# Side-chain swaps in a minibinder against a DUF4258 protein

The target is a bacterial DUF4258 domain-containing protein.

Target sequence: MKHTHYFETDVLHRRPEIKLEWLEEAILYPDKKAVQENGRIRFWKWIDEAQKYLRVITLEDGETIHNAFFDRGFKR

Starting binder: QMTIKELVKKAQENGGVPSSKMLQAFVDAIKAESGITFTKVQILDAWDHSGPNEEEAEKALRAFIKANQ

Predicted structure:
Amino acid sequence: MKHTHYFETDVLHRRPEIKLEWLEEAILYPDKKAVQENGRIRFWKWIDEAQKYLRVITLEDGETIHNAFFDRGFKR
Amino acid sequence: QMTIKELVKKAQENGGVPSSKMLQAFVDAIKAESGITFTKVQILDAWDHSGPNEEEAEKALRAFIKANQ
């Protein structure tokens, strides 16, 4: 699984509760996916273990993870 | 004209995703507060370093503004 320096050095340290398998699930089997104006891609996935939606942001390739966090404001 | 804090709150109420119209409002609010003219893409780049709440979103924008002063 590819990720940016920011994700590795900042996001993972601030949010250790996010499991890497959840990130993969969100990219492969998202509940919703959207392309941003800057080319990056947002993915949303309901995580049963957490009872929350996980937002994952990748670079334009849809593979390189840049940011992730539980998104309380997401509506399907 | 809305403030940066008000726009952050509004974007978080919109599912944590600023619309294109909201991005333009951020451009205007940041110009009014700091004198700096950013593009909508630059603001979205900063927003991509945010998190689950208003505090983290505002912090990401403020850090971006400071880096460009």

Every structure here is computed, and every verdict on binding is a prediction drawn from a modeled interface, not a measurement.

## 1. What does Leu44Ser do to the starting binder?

Leu44Ser is predicted to diminish binding greatly, so the starting design remains the baseline, the design to beat. Leu44, in the binder's third helix, rests against the target's Gln36, Glu37 and Asn38. Serine is probably too small and polar to cover that stretch, and the variant has no reliable bound arrangement.

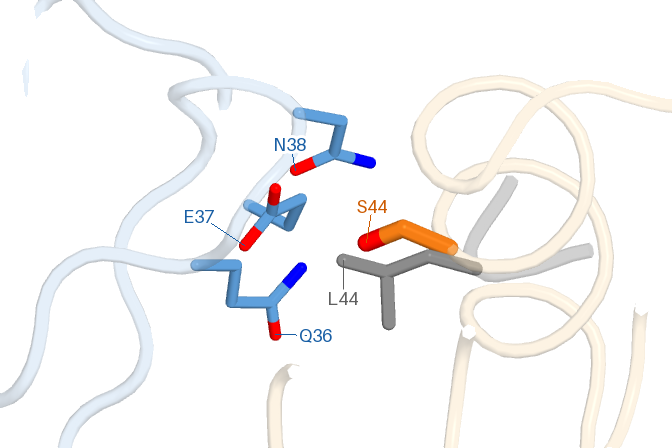
Leu44Ser, with the old side chain gray, the new one orange, and target residues Gln36, Glu37 and Asn38 blue. In every panel, a dashed line is a polar contact in that particular model; only those that persist from model to model count as bonds in the text.

## 2. How does Asp48His + Pro52Trp fare?

Asp48His + Pro52Trp comes out far behind in the prediction. The binder's Asp48, in helix 3, forms a salt bridge with target Arg40, hydrogen bonds with Gln36 and Asn38, and a backbone hydrogen bond with Asn67. Its loop residue Pro52 leans on target Phe69. The variant cannot be placed with confidence, and either the lost charge or tryptophan's bulk could be responsible.

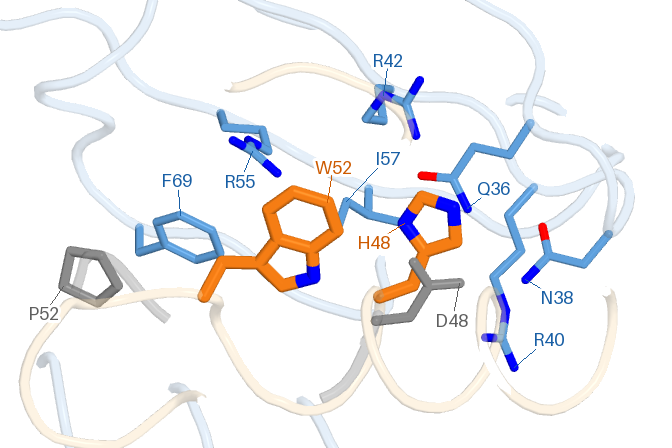
Asp48His + Pro52Trp laid onto the baseline's pose, with target residues including Asn38, Arg40 and Phe69.

## 3. What comes of Asp48Ser + Glu56Asp?

Predicted binding is sharply reduced by Asp48Ser + Glu56Asp, and no dependable pose emerges. Serine removes the charge that paired with target Arg40. Aspartate keeps the charge of Glu56, in the binder's helix 4, but may fall short of its salt-bridge partners, target Arg14 and Arg15. This round cannot separate the two effects.

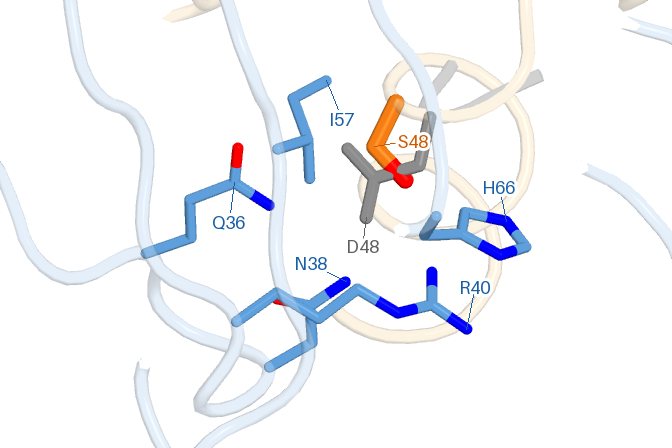
Asp48Ser overlaid on the baseline's pose, near target Gln36, Asn38 and Arg40.

## 4. What happens with Gly51Glu?

Gly51Glu is predicted to destabilize the complex severely. Gly51 lies in a binder loop and only grazes the target's Arg15 and Phe69. An acid near arginine might seem attractive, yet the variant finds no convincing fit. The loop may need glycine's backbone freedom or lack room for a side chain.

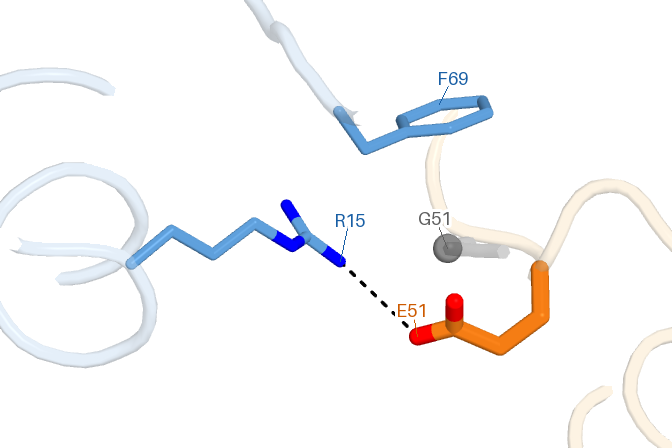
Gly51Glu beside the target's Arg15 and Phe69.

## 5. How does Leu44Lys compare with the baseline?

Leu44Lys falls far behind in the prediction. Lysine could in principle pair with target Glu37, but no trustworthy pose supports that. Taken with the serine result, this suggests that leucine's branched, nonpolar shape suits the target's Gln36 to Asn38 stretch, polar though those residues are.

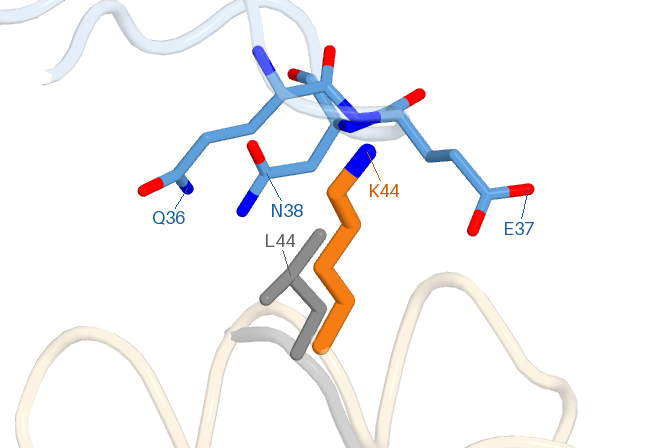
Leu44Lys placed on the baseline's pose, with target Gln36, Glu37 and Asn38.

## 6. What is the effect of Gly16Asp + Asp48His?

Gly16Asp + Asp48His is predicted to diminish binding steeply, leaving the binder's placement uncertain. Its loop residue Gly16 makes a backbone hydrogen bond with target Arg55, which a side chain might disturb. Histidine again removes the acid facing target Arg40, though neither swap is tested alone.

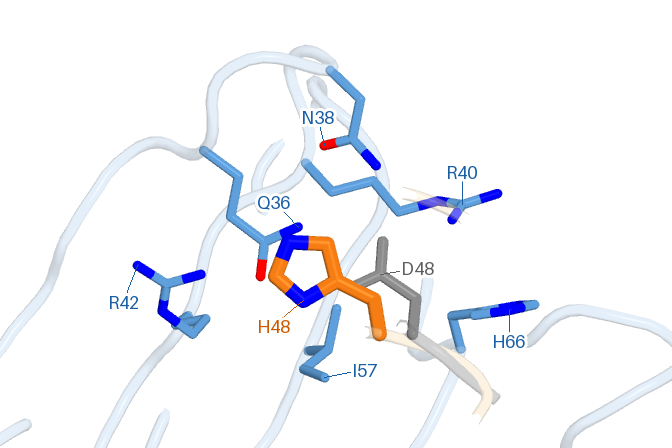
Asp48His superimposed on the baseline's pose, among target residues including Gln36, Asn38 and Arg40.

## 7. What does His49Glu change?

His49Glu is predicted to boost binding and enters the baseline. Like histidine, this helix 3 glutamate nestles against target Tyr6 and His66, with a hydrogen bond to His66 and a backbone one to Tyr6. Elsewhere, binder Lys40 gains a salt bridge with target Glu37, and binder Asp48 shifts its packing from target Arg40 to Ile57. Binder Asp45 loses its salt bridge with Arg40. The benefit may come from this rearrangement, or from adding negative charge near an arginine-rich surface.

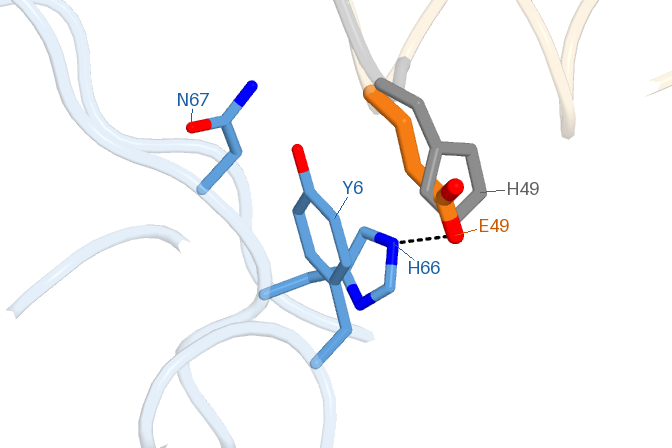
His49Glu with the target's Tyr6, His66 and Asn67.

## 8. How does Val17Ile fare?

Val17Ile comes out ahead in the prediction and is carried forward with Glu49. Both side chains reach from a binder loop to lie against target Arg42 and Trp44. Isoleucine's one extra carbon probably fills that space more snugly while keeping valine's branched, nonpolar character.

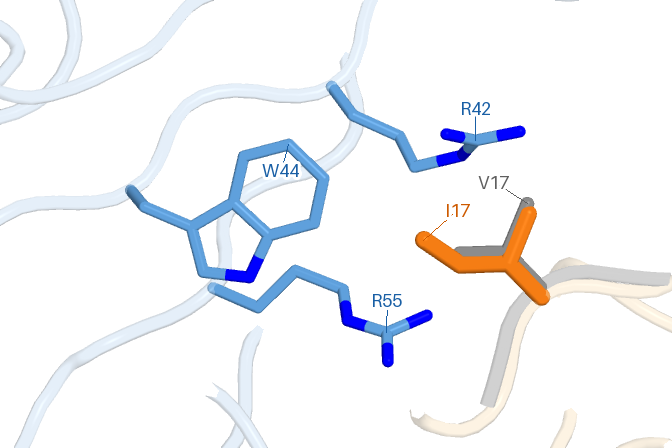
Val17Ile next to target Arg42, Trp44 and Arg55.

## 9. What does Glu56Asp do on its own?

With Glu56Asp, predicted binding is greatly reduced, and the baseline keeps glutamate. Binder Glu56 forms salt bridges with target Arg14 and Arg15, whereas the aspartate variant has no reliable pose. Since the charge is the same, the likely problem is a side chain one carbon too short.

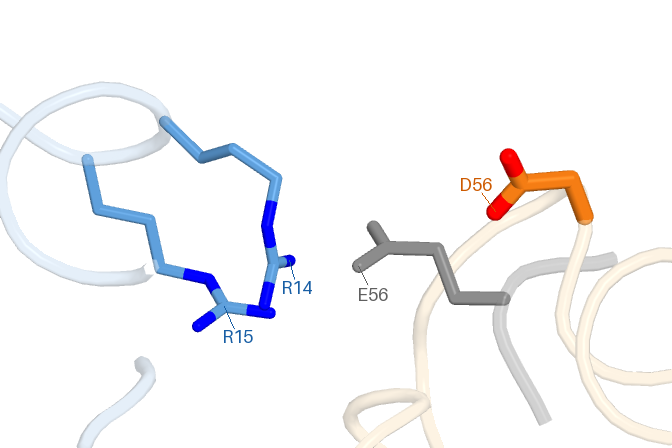
Glu56Asp alongside target Arg14 and Arg15.

## 10. What follows from Asp48Glu + Glu49Met?

Asp48Glu + Glu49Met is predicted to destabilize the complex strongly, and its contacts cannot be assigned. A longer acid at binder position 48 may misalign the bonds with target Gln36, Asn38 and Arg40. Methionine, meanwhile, is a poor hydrogen-bond partner for target His66. Either could account for the loss.

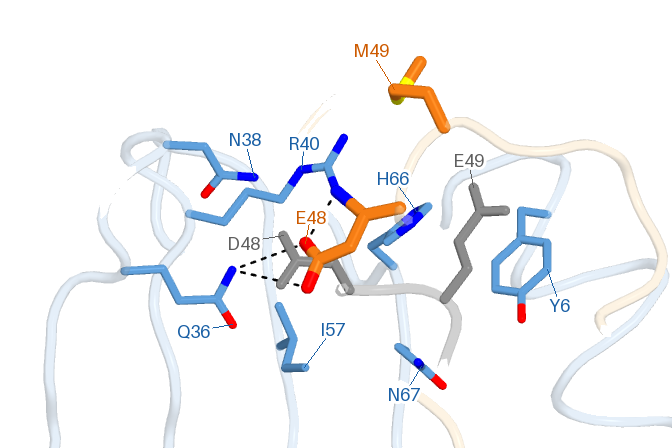
Asp48Glu + Glu49Met amid target residues including Tyr6, Asn38, Arg40 and His66.

## 11. Where does Ile17Ala + Glu49Gly land?

Ile17Ala + Glu49Gly lands far behind in the prediction, with no credible bound structure. Alanine offers little surface to target Arg42 and Trp44. Glycine removes the side chain that met target Tyr6 and His66, and may also loosen the binder's helix 3. Each swap's share is unknown.

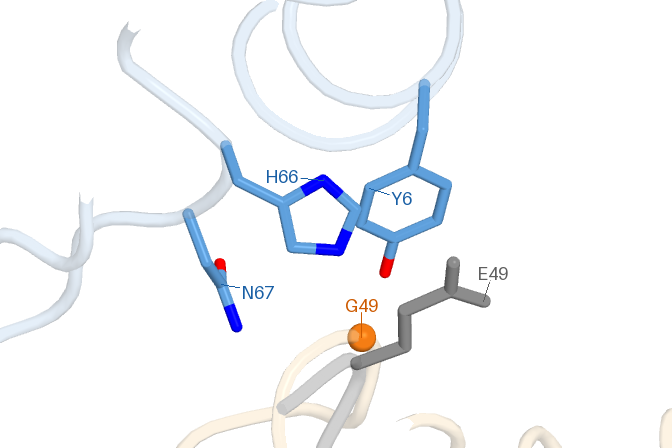
Glu49Gly near target Tyr6, His66 and Asn67.

## 12. What happens with Gly16Glu + Ser50Arg?

Gly16Glu + Ser50Arg is predicted to diminish binding by a wide margin. Both original loop residues make backbone hydrogen bonds, Gly16 with target Arg55 and Ser50 with target Asn67. The variant's pose is unresolved, but larger side chains could distort these loops, and the target's arginines might repel another.

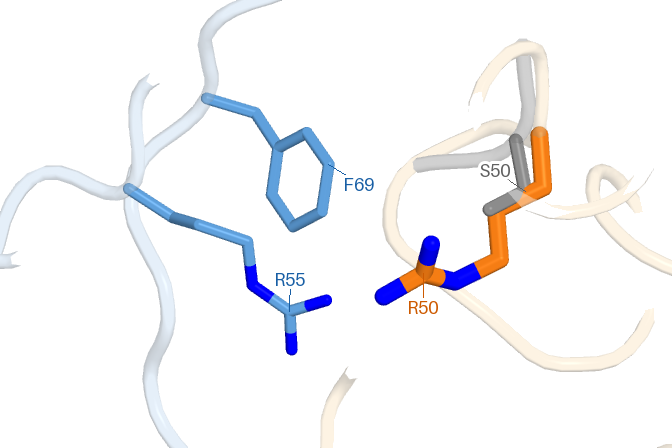
Ser50Arg laid onto the baseline's pose, with target Arg55 and Phe69.

## 13. What is the effect of Leu23Glu?

Predicted binding is heavily reduced by Leu23Glu, and the binder has no clear placement. Leu23, in its second helix, only brushes target Glu37, so lost contact explains little. Glutamate may repel Glu37 or upset the binder's own packing.

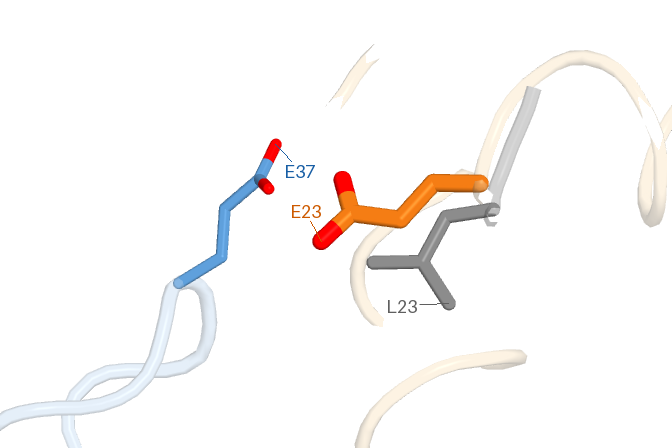
Leu23Glu overlaid on the baseline's pose, beside target Glu37.

## 14. How does Gln12Phe + Phe64Leu compare?

Predicted binding is improved by Gln12Phe + Phe64Leu, and both swaps join the baseline. Binder positions 12, in helix 1, and 64, in helix 4, make no lasting contact with the target before or after, so contacts do not explain the gain. An effect on the binder's fold is possible, but neither swap can be credited alone.

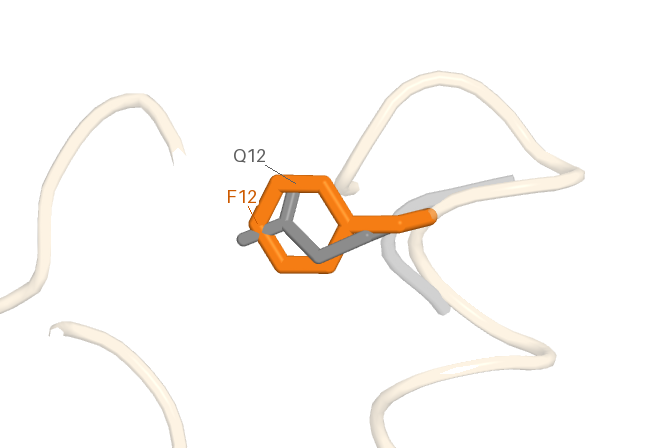
Gln12Phe, with no target residue close enough to draw.

## 15. What comes of Ser20Arg + Gly51Tyr?

Ser20Arg + Gly51Tyr comes out far behind in the prediction and is dropped. Ser20, in the binder's helix 2, hydrogen-bonds with target Glu37, and arginine may be too long to take its place. Tyrosine could crowd the loop near target Arg15 and Phe69, in keeping with round 4. Without a dependable pose, both remain guesses.

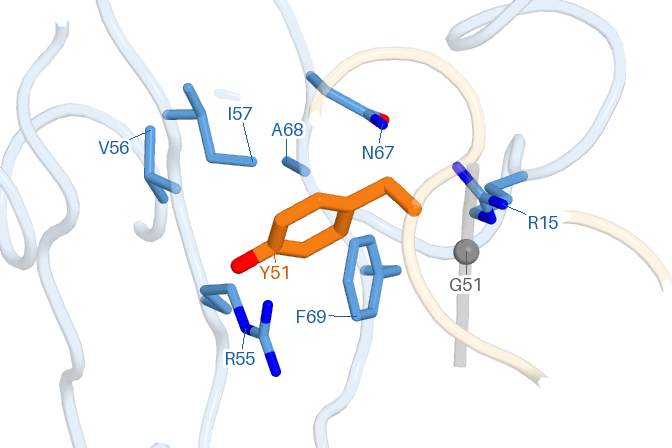
Gly51Tyr placed on the baseline's pose, with target residues including Arg15, Arg55 and Phe69.

## 16. What does Ile17Asn do?

Ile17Asn is predicted to destabilize the complex greatly. Asparagine still lies against target Arg42 and adds hydrogen bonds with Arg42 and Arg55, but it loses isoleucine's contact with Trp44. The new polar bonds apparently cannot replace nonpolar packing against that ring.

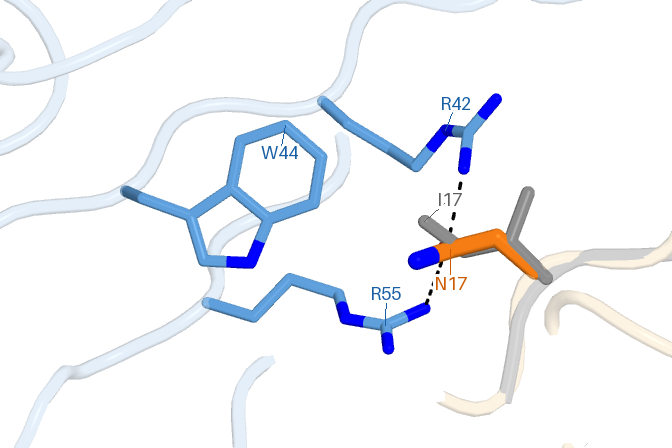
Ile17Asn with the target's Arg42, Trp44 and Arg55.

## 17. And what about Ile17Tyr?

Ile17Tyr leaves predicted binding sharply reduced. Tyrosine keeps the contacts with target Arg42 and Trp44, while binder Leu44 gains packing against target Gln36, and binder Asp48 against target Arg40. These contacts do not explain the drop. Perhaps the large, flat ring fits less well than a compact, branched side chain.

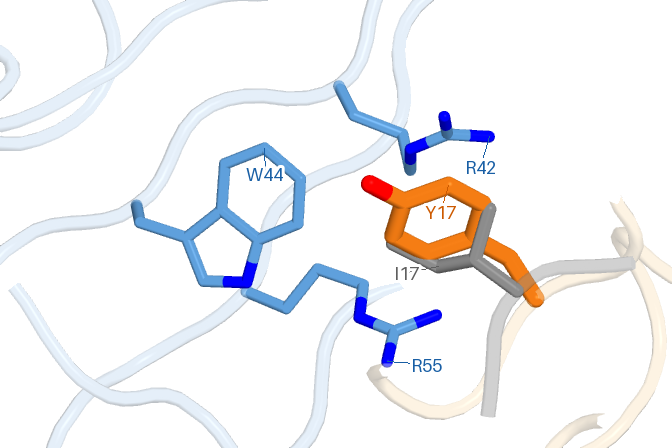
Ile17Tyr beside target Arg42, Trp44 and Arg55.

## 18. How does Ile17Ser turn out?

Ile17Ser is predicted to diminish binding severely, so isoleucine stays. Serine hydrogen-bonds with target Arg42 and Arg55 but gives up the packing against Arg42 and Trp44. Binder Gly15 also loses its backbone hydrogen bond with target Arg55, and binder Lys40 its salt bridge with target Glu37. As with asparagine, polar bonds seem a poor exchange for a nonpolar fit.

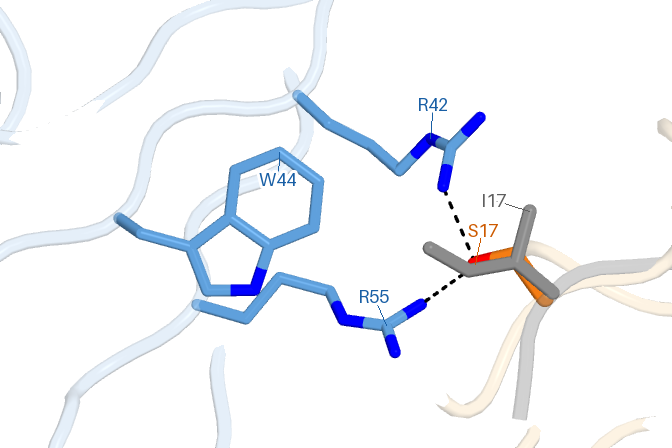
Ile17Ser near target Arg42, Trp44 and Arg55.

## What does this target want from a binder?

The best design is the baseline from round 14, carrying Gln12Phe + Val17Ile + His49Glu + Phe64Leu. It comes out far ahead of the start in the prediction, and its interface is modeled with confidence.

Final binder: QMTIKELVKKAFENGGIPSSKMLQAFVDAIKAESGITFTKVQILDAWDESGPNEEEAEKALRALIKANQ

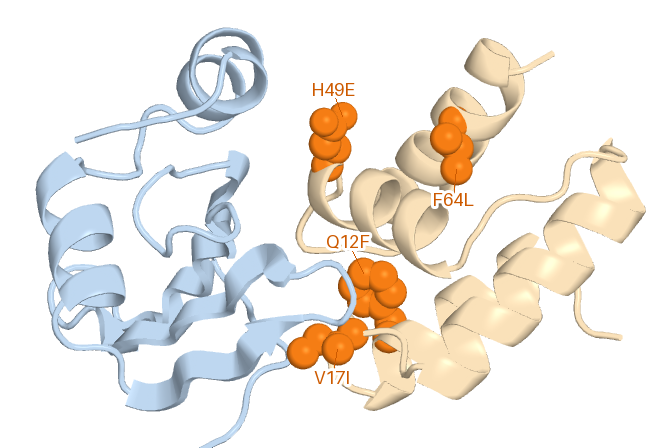
The final complex, with the target pale blue, the binder pale orange and the side chains that differ from the start as orange spheres.

The predictions favor well-placed acids on the binder: Asp48 at the target's Gln36, Asn38 and Arg40, Glu49 at its Tyr6 and His66, and Glu56 at its Arg14 and Arg15. Single swaps support both glutamates. The case for Asp48 rests on its contacts and on paired swaps, all of which fall far behind.

They also favor medium-sized, branched, nonpolar side chains, with Ile17 against target Arg42 and Trp44, and Leu44 against target Glu37 and Asn38. Around these, binder Ser20 and Lys40 engage target Glu37, binder Val41 and Asp45 meet target Asn38, and binder Pro52 rests on target Phe69. Backbone hydrogen bonds tie the binder's Gly15 and Gly16 to target Arg55, and its Ser50 to target Asn67.

In the binder, the predictions disfavor shortening Glu56, putting serine or lysine at 44, placing asparagine, serine or tyrosine at 17, and introducing glutamate at 23 or 51. Keeping positions 16 and 50 small also looks prudent, though only paired swaps test them.